The target is 3-oxoacyl-ACP reductase from a Clostridiales bacterium.

Target sequence: MKSVITGASGAIGGAIAKAFAKRGDNLALLYNANEESVRALAEEVAAYGVMVVVKKVDLQDAVATEAALAELEREFGAPDVLVNAAGVSVVGPVFDTSAEDWDRVFAVNARSVFLCSKWAARNMIYGGKIVSISSIWGSRPASCEAAYAASKAAVESFTKSFAKEVGSLGITVNAIAAGMIDTKMNACFTAEEKAAFVENLAVKRIGTPEDVANAALFLTGEGASYISGAVLSVDGGM

Starting binder sequence: MSEKDVIRFRLKNGKELEIDLERIRKVAAESDDPDEALVSIFRFYIRLLYLFGGGNSEGLQRLIDAQREMRRERRR

The predicted pose of the binder on its target:
């Protein structure tokens, strides 16, 4: 199986890459800024004996994104699986959020999902699986994250609509709405601060990138062929 | 530690949290991308306060003001 993963240098994208390599997938790892992280990931996943292609692309740039996908098609071939795990955030009142911040968040979080999914589906002549990483905060936003939340809501709506368009091609399109996931930045928070969050979860722990990766493994597996247009919450029952 | 370097607020369960702004500055400065680190840190606290801080909060305004100040500091 050939799998393309955007946001591969991030915690969730990296965990998905590891899980897919362990399944035996050949991988194309797309990243923008954190080359050291993606190179370490590529070395780790190559140990499973799979082919790994690494491609730098700035998803804010639509022309560069389309060019990178065309190159990837030549170098890696047609994907069986696409995972859209790239994302950026802004935080602050709407009155402090510039139009440029809004556009950047939408370009990375929403437009890249559209561009990559369109490219993937056009090339999936024998069917395939598309999974996008959303957030529970897209449908239940906190204060001060309007641009981020709107971009994730757009991903979920795109998922539902695109699933209807490509189902007859044997392509499923789903999203994972992640809750609080333990990443390297969570290490800066005290045990009391983390416990305050956990108290409101039915599953009494912070989620891990591996919890999201397990959901992605399922949604991209043979057992999920009748699941399309779904938004699956991975949030500990928040 | 001065009161200006600490934000305190009470959660719905009666517990008080104390947010040390100098710790936030230090953690962000030590990260590979300080601007992204600040976004992630303030996002966590704003979500924590919004969910569990009991509604309208002086703490939320203090977090917003602290973020504004740290953005100005980084632009210098």
């Amino acid at each position: 199986m050939k799998s393309v993963i955007t946001g591969a240098s991030g915690a969730i994208g990296g965990a998905i890459a590891k899980a897919f390599a362990k399944r035996g997938d050949n991988l194309a790892l797309l990243y923008n800024a954190n080359e050291e992280s993606v190179r370490a990931l590529a070395e780790e996943v190559a140990a499973y004996g799979v082919m790994v292609v690494v491609k730098k692309v700035d998803l804010q740039d639509a022309v560069a994104t389309e060019a990178a996908l065309a190159e990837l098609e030549r170098e890696f071939g047609a994907p069986d699986v696409l995972v859209n795990a790239a994302g950026v955030s802004v935080v602050g009142p709407v009155f402090d959020t510039s139009a440029e911040d809004w556009d950047r968040v939408f370009a990375v979080n929403a437009r890249s999902v559209f561009l990559c999914s369109k490219w993937a589906a056009r090339n999936m002549i024998y069917g395939g699986k598309i999974v996008s990483i959303s957030s529970i905060w897209g449908s239940r936003p906190a204060s001060c994250e309007a641009a981020y939340a709107a971009s994730k809501a757009a991903v979920e709506s795109f998922t539902k609509s695109f699933a209807k368009e490509v189902g007859s091609l044997g392509i499923t399109v789903n999203a994972i709405a992640a809750g609080m996931i333990d990443t390297k930045m969570n290490a800066c928070f005290t045990a009391e601060e983390k416990a305050a969050f956990v108290e409101n979860l039915a599953v009494k722990r912070i989620g891990t990138p591996e919890d999201v990766a397990n959901a992605a493994l399922f949604l991209t597996g043979e057992g999920a062929s009748y699941i399309s247009g779904a938004v699956l919450s991975v949030d500990g029952g928040m | 530690m001065s009161e200006k370097d600490v934000i305190r607020f009470r959660l719905k369960n009666g517990k008080e949290l104390e947010i040390d702004l100098e710790r936030i500055r230090k953690v962000a400065a030590e990260s590979d991308d300080p601007d992204e680190a600040l976004v992630s840190i303030f996002r966590f606290y704003i979500r924590l306060l919004y969910l569990f801080g009991g509604g309208n909060s002086e703490g939320l305004q203090r977090l917003i003001d602290a973020q504004r100040e740290m953005r100005r500091e980084r632009r210098r």

All structures and outcomes here are computed predictions, and none was checked by experiment.

The first variant combined L17I, R23K, F44R and Y50F. On the target, L17 (strand 2) touched E192 and E193, and R23 (helix 1) bonded to E193 and the C188 backbone. In helix 2, F44 lay against the target's M180, F189, E193 and F197, and Y50 against A142 and S143. Predicted binding was reduced. R44 found new hydrogen bonds but kept only F189 of its old partners, K23 lacked the E193 salt bridge, and I17 and F50 also shed contacts. Putting a charge in a largely nonpolar patch may have been costly.

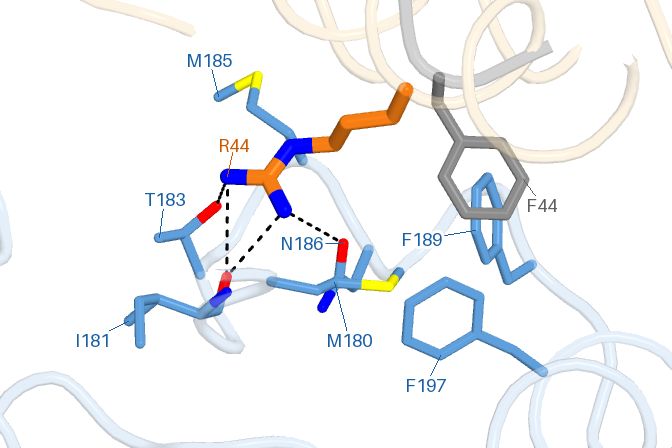
F44R near the target's M180, F189 and F197, with the old side chain gray, the new one orange and target residues blue. In every panel, a dashed line is a polar contact in that particular model; the text counts only contacts that most of the models share.

F44I was paired with I46V, which shortened a helix 2 residue touching the target's C144. Computed binding went down. I44 no longer reached E193 or F197, and V46 only grazed the target, suggesting that the smaller side chains left space unfilled.

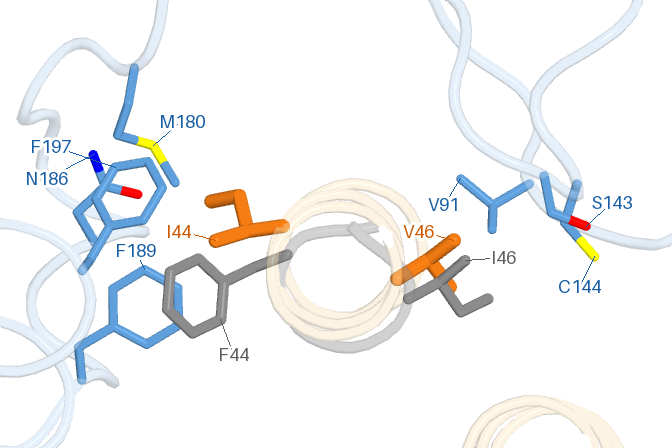
F44I and I46V with the target's V91, C144, M180, F189 and F197.

I46F alone placed a ring at that same C144 contact. It improved predicted binding and became the baseline. F46 reached both V91 and C144 on the target, while the binder's Y50 gained W137 and its L60 gained S143. The larger nonpolar side chain probably filled the space beside these loops better.

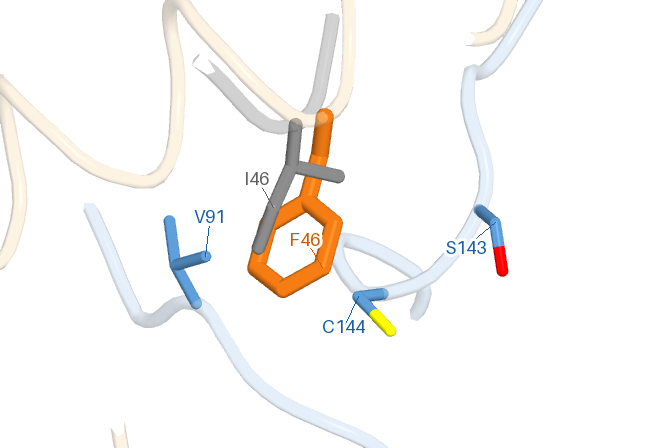
I46F with the target's V91, S143 and C144.

Next came E18Y, S40D, Y45W and R68Y. E18 (strand 2) brushed the target's E193, S40 and Y45 (helix 2) touched M185 and F189 respectively, Y45 also hydrogen-bonded to E193, and R68 (helix 3) formed a salt bridge with D96. This variant was expected to be a much weaker binder. It could not be placed reliably on the target, so there were no contacts to explain the result.

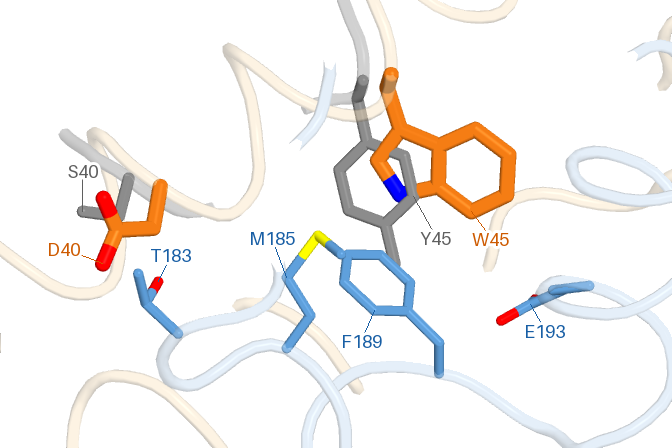
Y45W and S40D with the target's M185, F189 and E193.

F44M and I64M put methionine at the F44 site and at a helix 3 position touching the target's P93 and C144. The pair was predicted to weaken binding. M64 kept both partners, and M44 lost only E193. A flexible chain may fill this patch less well than a flat ring.

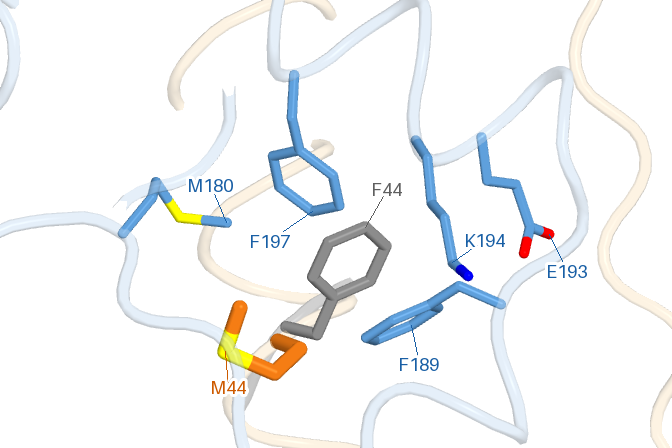
F44M with the target's M180, F189, E193 and F197.

R43Q and Q67L changed two residues beside one target loop. R43 (helix 2) hydrogen-bonded to S89 and touched V91, while Q67 (helix 3) bonded to the V91 backbone. Computed binding went up, and both edits joined the baseline. Q43 hydrogen-bonded to S89 and E145, and L67 made a nonpolar contact with V91. Either improved match could have been responsible.

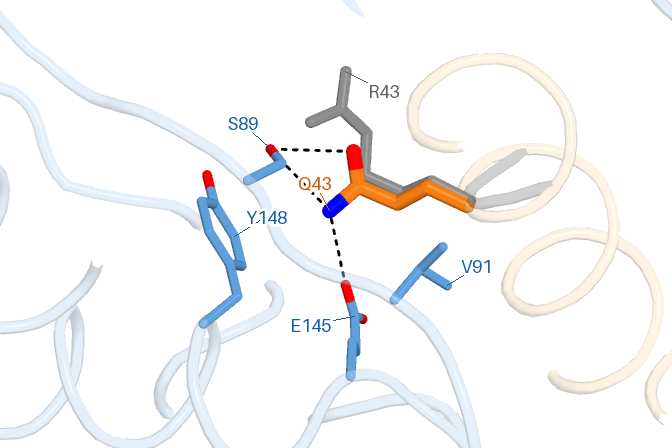
R43Q with the target's S89, V91 and E145.

F44L, R47M, L48M and I64T followed. Besides the F44 and I64 sites, these altered two helix 2 residues: R47 touched the target's W137 and A142 and formed a salt bridge with E145, and L48 touched A196 and F197. Predicted binding was sharply reduced. M47 stayed against W137 but could not pair with E145, while L44 lost E193, M48 lost A196 and T64 lost C144. The missing charge pair and looser packing along helix 2 plausibly added up.

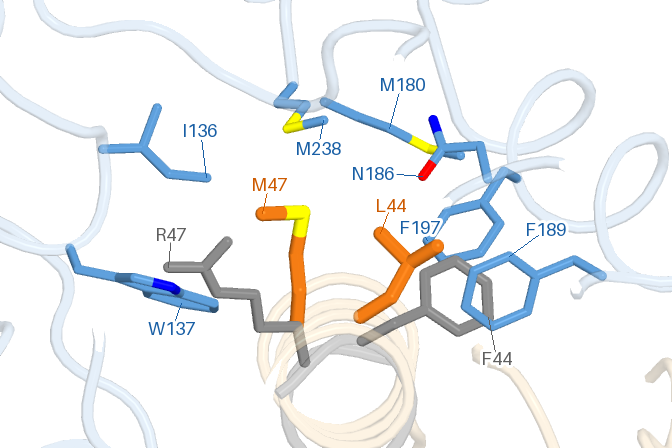
R47M and F44L with the target's W137, M180, F189 and F197.

I64T was then tested alone, replacing the isoleucine against the target's P93 and C144. Predicted binding was essentially unchanged, and the baseline kept I64. T64 touched only P93, so the C144 contact seemed dispensable, and the previous variant's drop probably came from its other edits.

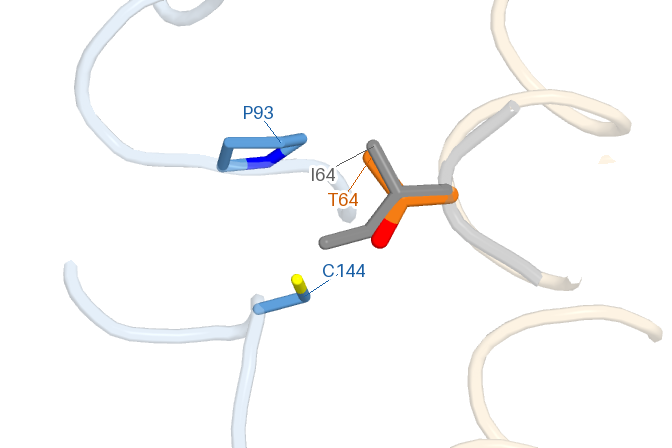
I64T with the target's P93 and C144.

The next variant carried V27Q, S40M, L49I and F52T. V27 (helix 1) touched the target's C188. In helix 2, S40 touched M185, L49 had no consistent partner, and F52 met A196 and N200. The result was expected to be a stronger binder, and all four edits were carried forward. Q27 added a hydrogen bond to the C188 backbone, and M40 offered M185 more nonpolar surface. Neither I49 nor T52 held a contact, but the binder's L11 now reached A196. No single edit could be credited.

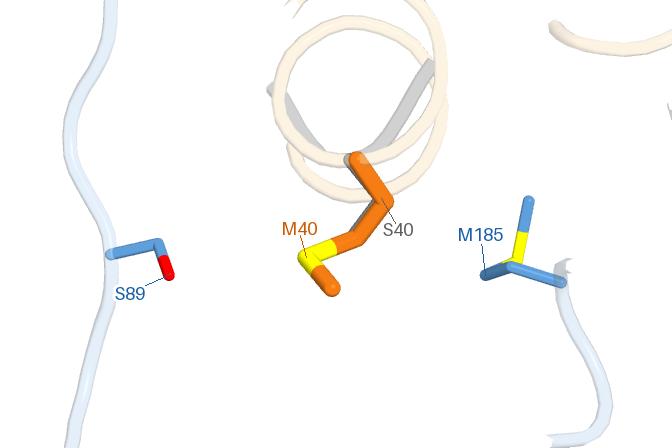
S40M with the target's S89 and M185.

Q27H, V39I, Y45R and I64A came together. Q27 bonded to the target's C188 backbone, V39 (helix 2) lay along S89, V90 and V91, Y45 met F189 and E193, and I64 met P93 and C144. Computed binding fell. H27 lost the hydrogen bond, I39 lost V90 and A64 lost C144. R45 formed a salt bridge with E193, but the binder's R23 lost its own, so the new charge may merely have displaced an existing one.

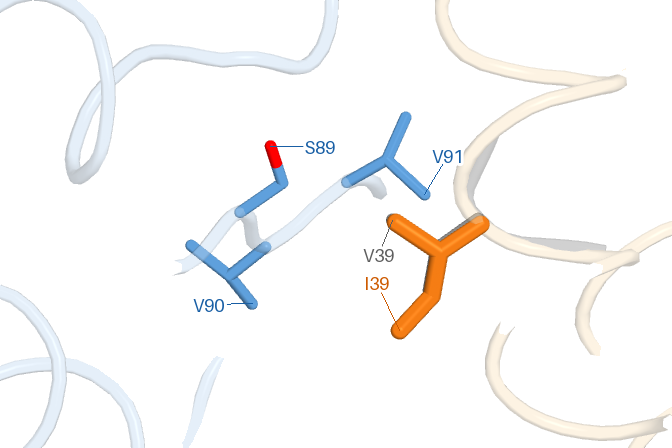
V39I with the target's S89, V90 and V91.

F42Y, R47I, Y50F and L51Y all lay in helix 2. F42 skimmed the target's V91, R47 paired with E145, Y50 touched W137 and A142, and L51 nestled among W137, F197, N200 and M238. Together they were predicted to weaken binding. Y42 settled against V91 and Y51 bonded to the R140 backbone, but Y51 left F197 and N200, and F50 left W137. The target's E145 lost its bonds to both binder positions 43 and 47, a likely cost.

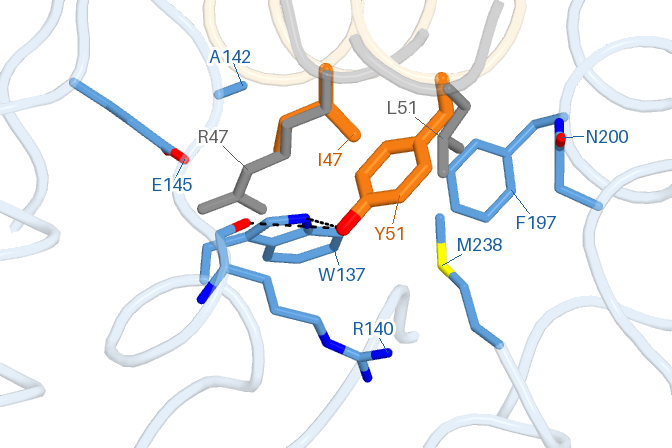
R47I and L51Y with the target's W137, R140, E145 and F197.

L11Q, F44L, R47A and I64L altered the strand 1 contact with the target's A196, the ring against F197, the salt bridge to E145 and the contact with P93 and C144. Computed binding went down steeply. L44 shifted from E193 and F197 toward M185 and C188, Q11 hardly reached A196, and L64 lost C144. E145 again lost both bonds. The binder probably suffered from losing polar and nonpolar anchors together.

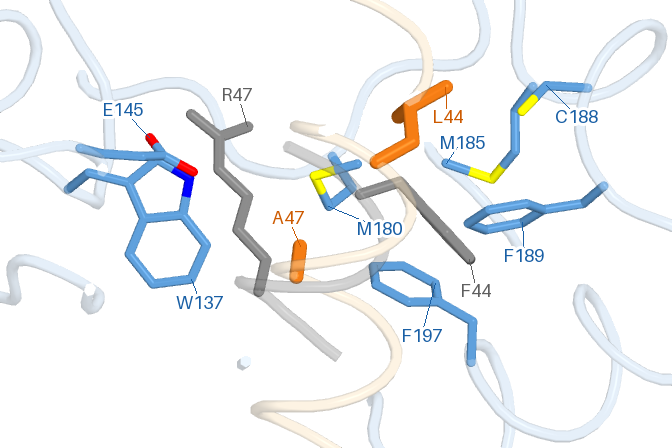
F44L and R47A with the target's W137, E145, M180, F189 and F197.

L17I was combined with L67H, R68Q and R71A in helix 3. L17 touched the target's E192 and E193, L67 touched V91, R68 paired with D96, and R71 bonded to the V91 backbone. A weaker binder was expected. I17 made only glancing contacts, H67 stayed against V91, Q68 replaced the salt bridge with a hydrogen bond, and A71 lost contact. These peripheral interactions may have mattered collectively.

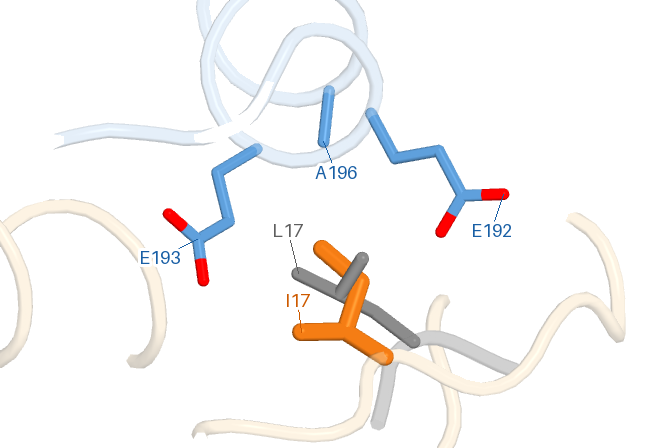
L17I with the target's E192, E193 and A196.

I41M changed a helix 2 residue resting against the target's M185 and C188. Computed binding held about level, and the edit was not kept. M41 traded M185 for F189, apparently an even exchange of nonpolar contacts.

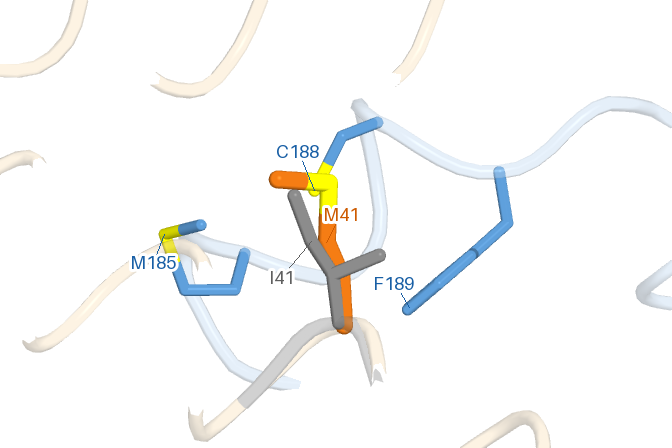
I41M with the target's M185, C188 and F189.

E22S, I24V and Q27H in helix 1 accompanied M40T. E22 and I24 had no lasting partners, Q27 bonded to the target's C188 backbone, and M40 touched M185. Predicted binding was about the same, and the baseline stayed. H27 touched C188 without the hydrogen bond, and T40 still met M185, suggesting that neither that bond nor a long side chain at position 40 was essential.

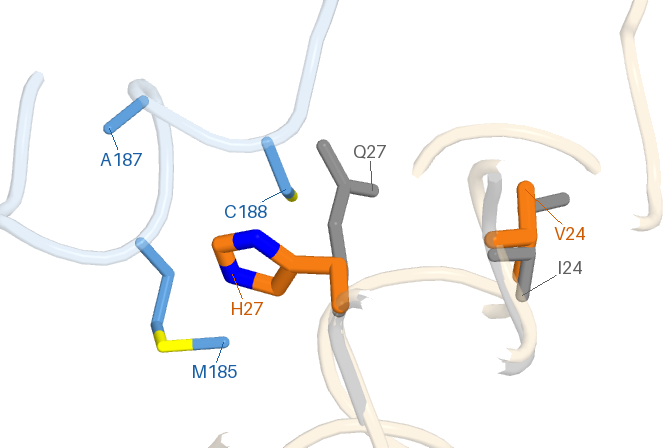
Q27H and I24V with the target's M185, A187 and C188.

R47L, Y50N, L51S and R71Y replaced the salt bridge to the target's E145, two residues flanking W137, and the bond to the V91 backbone. Predicted binding was greatly reduced. L47 kept only W137, N50 only A142, and S51 only N200, through a hydrogen bond, while Y71 scarcely met V91. Losing the charge pair while uncovering nonpolar surface was the likely cause.

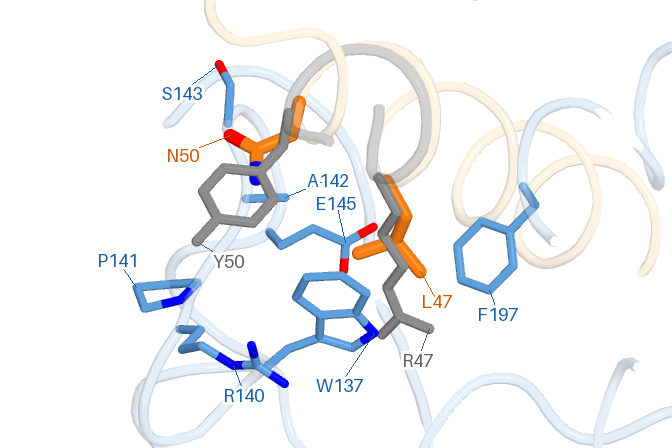
R47L and Y50N with the target's W137, A142 and E145.

The best design overall carried V27Q, S40M, R43Q, I46F, L49I, F52T and Q67L. It had a confidently modelled interface and was predicted to bind much more strongly than the start.

Final binder sequence: MSEKDVIRFRLKNGKELEIDLERIRKQAAESDDPDEALVMIFQFYFRLIYLTGGGNSEGLQRLIDALREMRRERRR

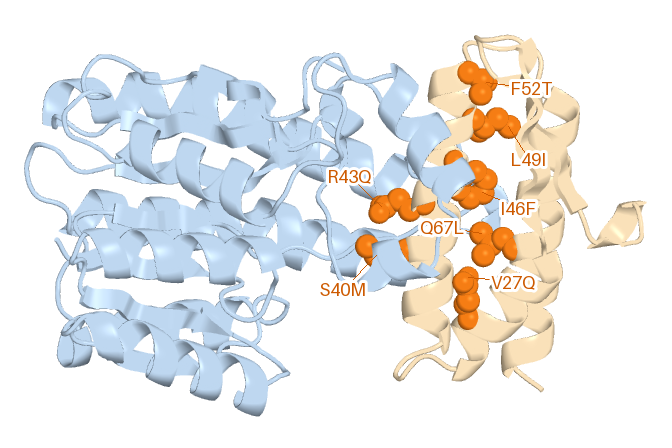
The whole final complex, with the target pale blue, the binder pale orange and side chains that differ from the start as orange spheres.

The predictions favor an interface carried by the binder's helix 2. Position 46 preferred a large nonpolar side chain against the target's V91 and C144, the only gain traced to a single edit. F44 appeared to need its ring against M180, F189 and F197, and R47 its positive charge beside E145. Every variant replacing either fared worse, although always with other edits present. The predictions also favor keeping Y50 and L51 around the target's W137, Q43 bonding to S89 and E145, L67 against V91, and the salt bridges from R23 to E193 and R68 to D96. Binder positions 27, 40, 41 and 64 tolerated some change. They argue against shrinking the central nonpolar side chains, putting a charge at position 44, or leaving the target's E145 without a partner.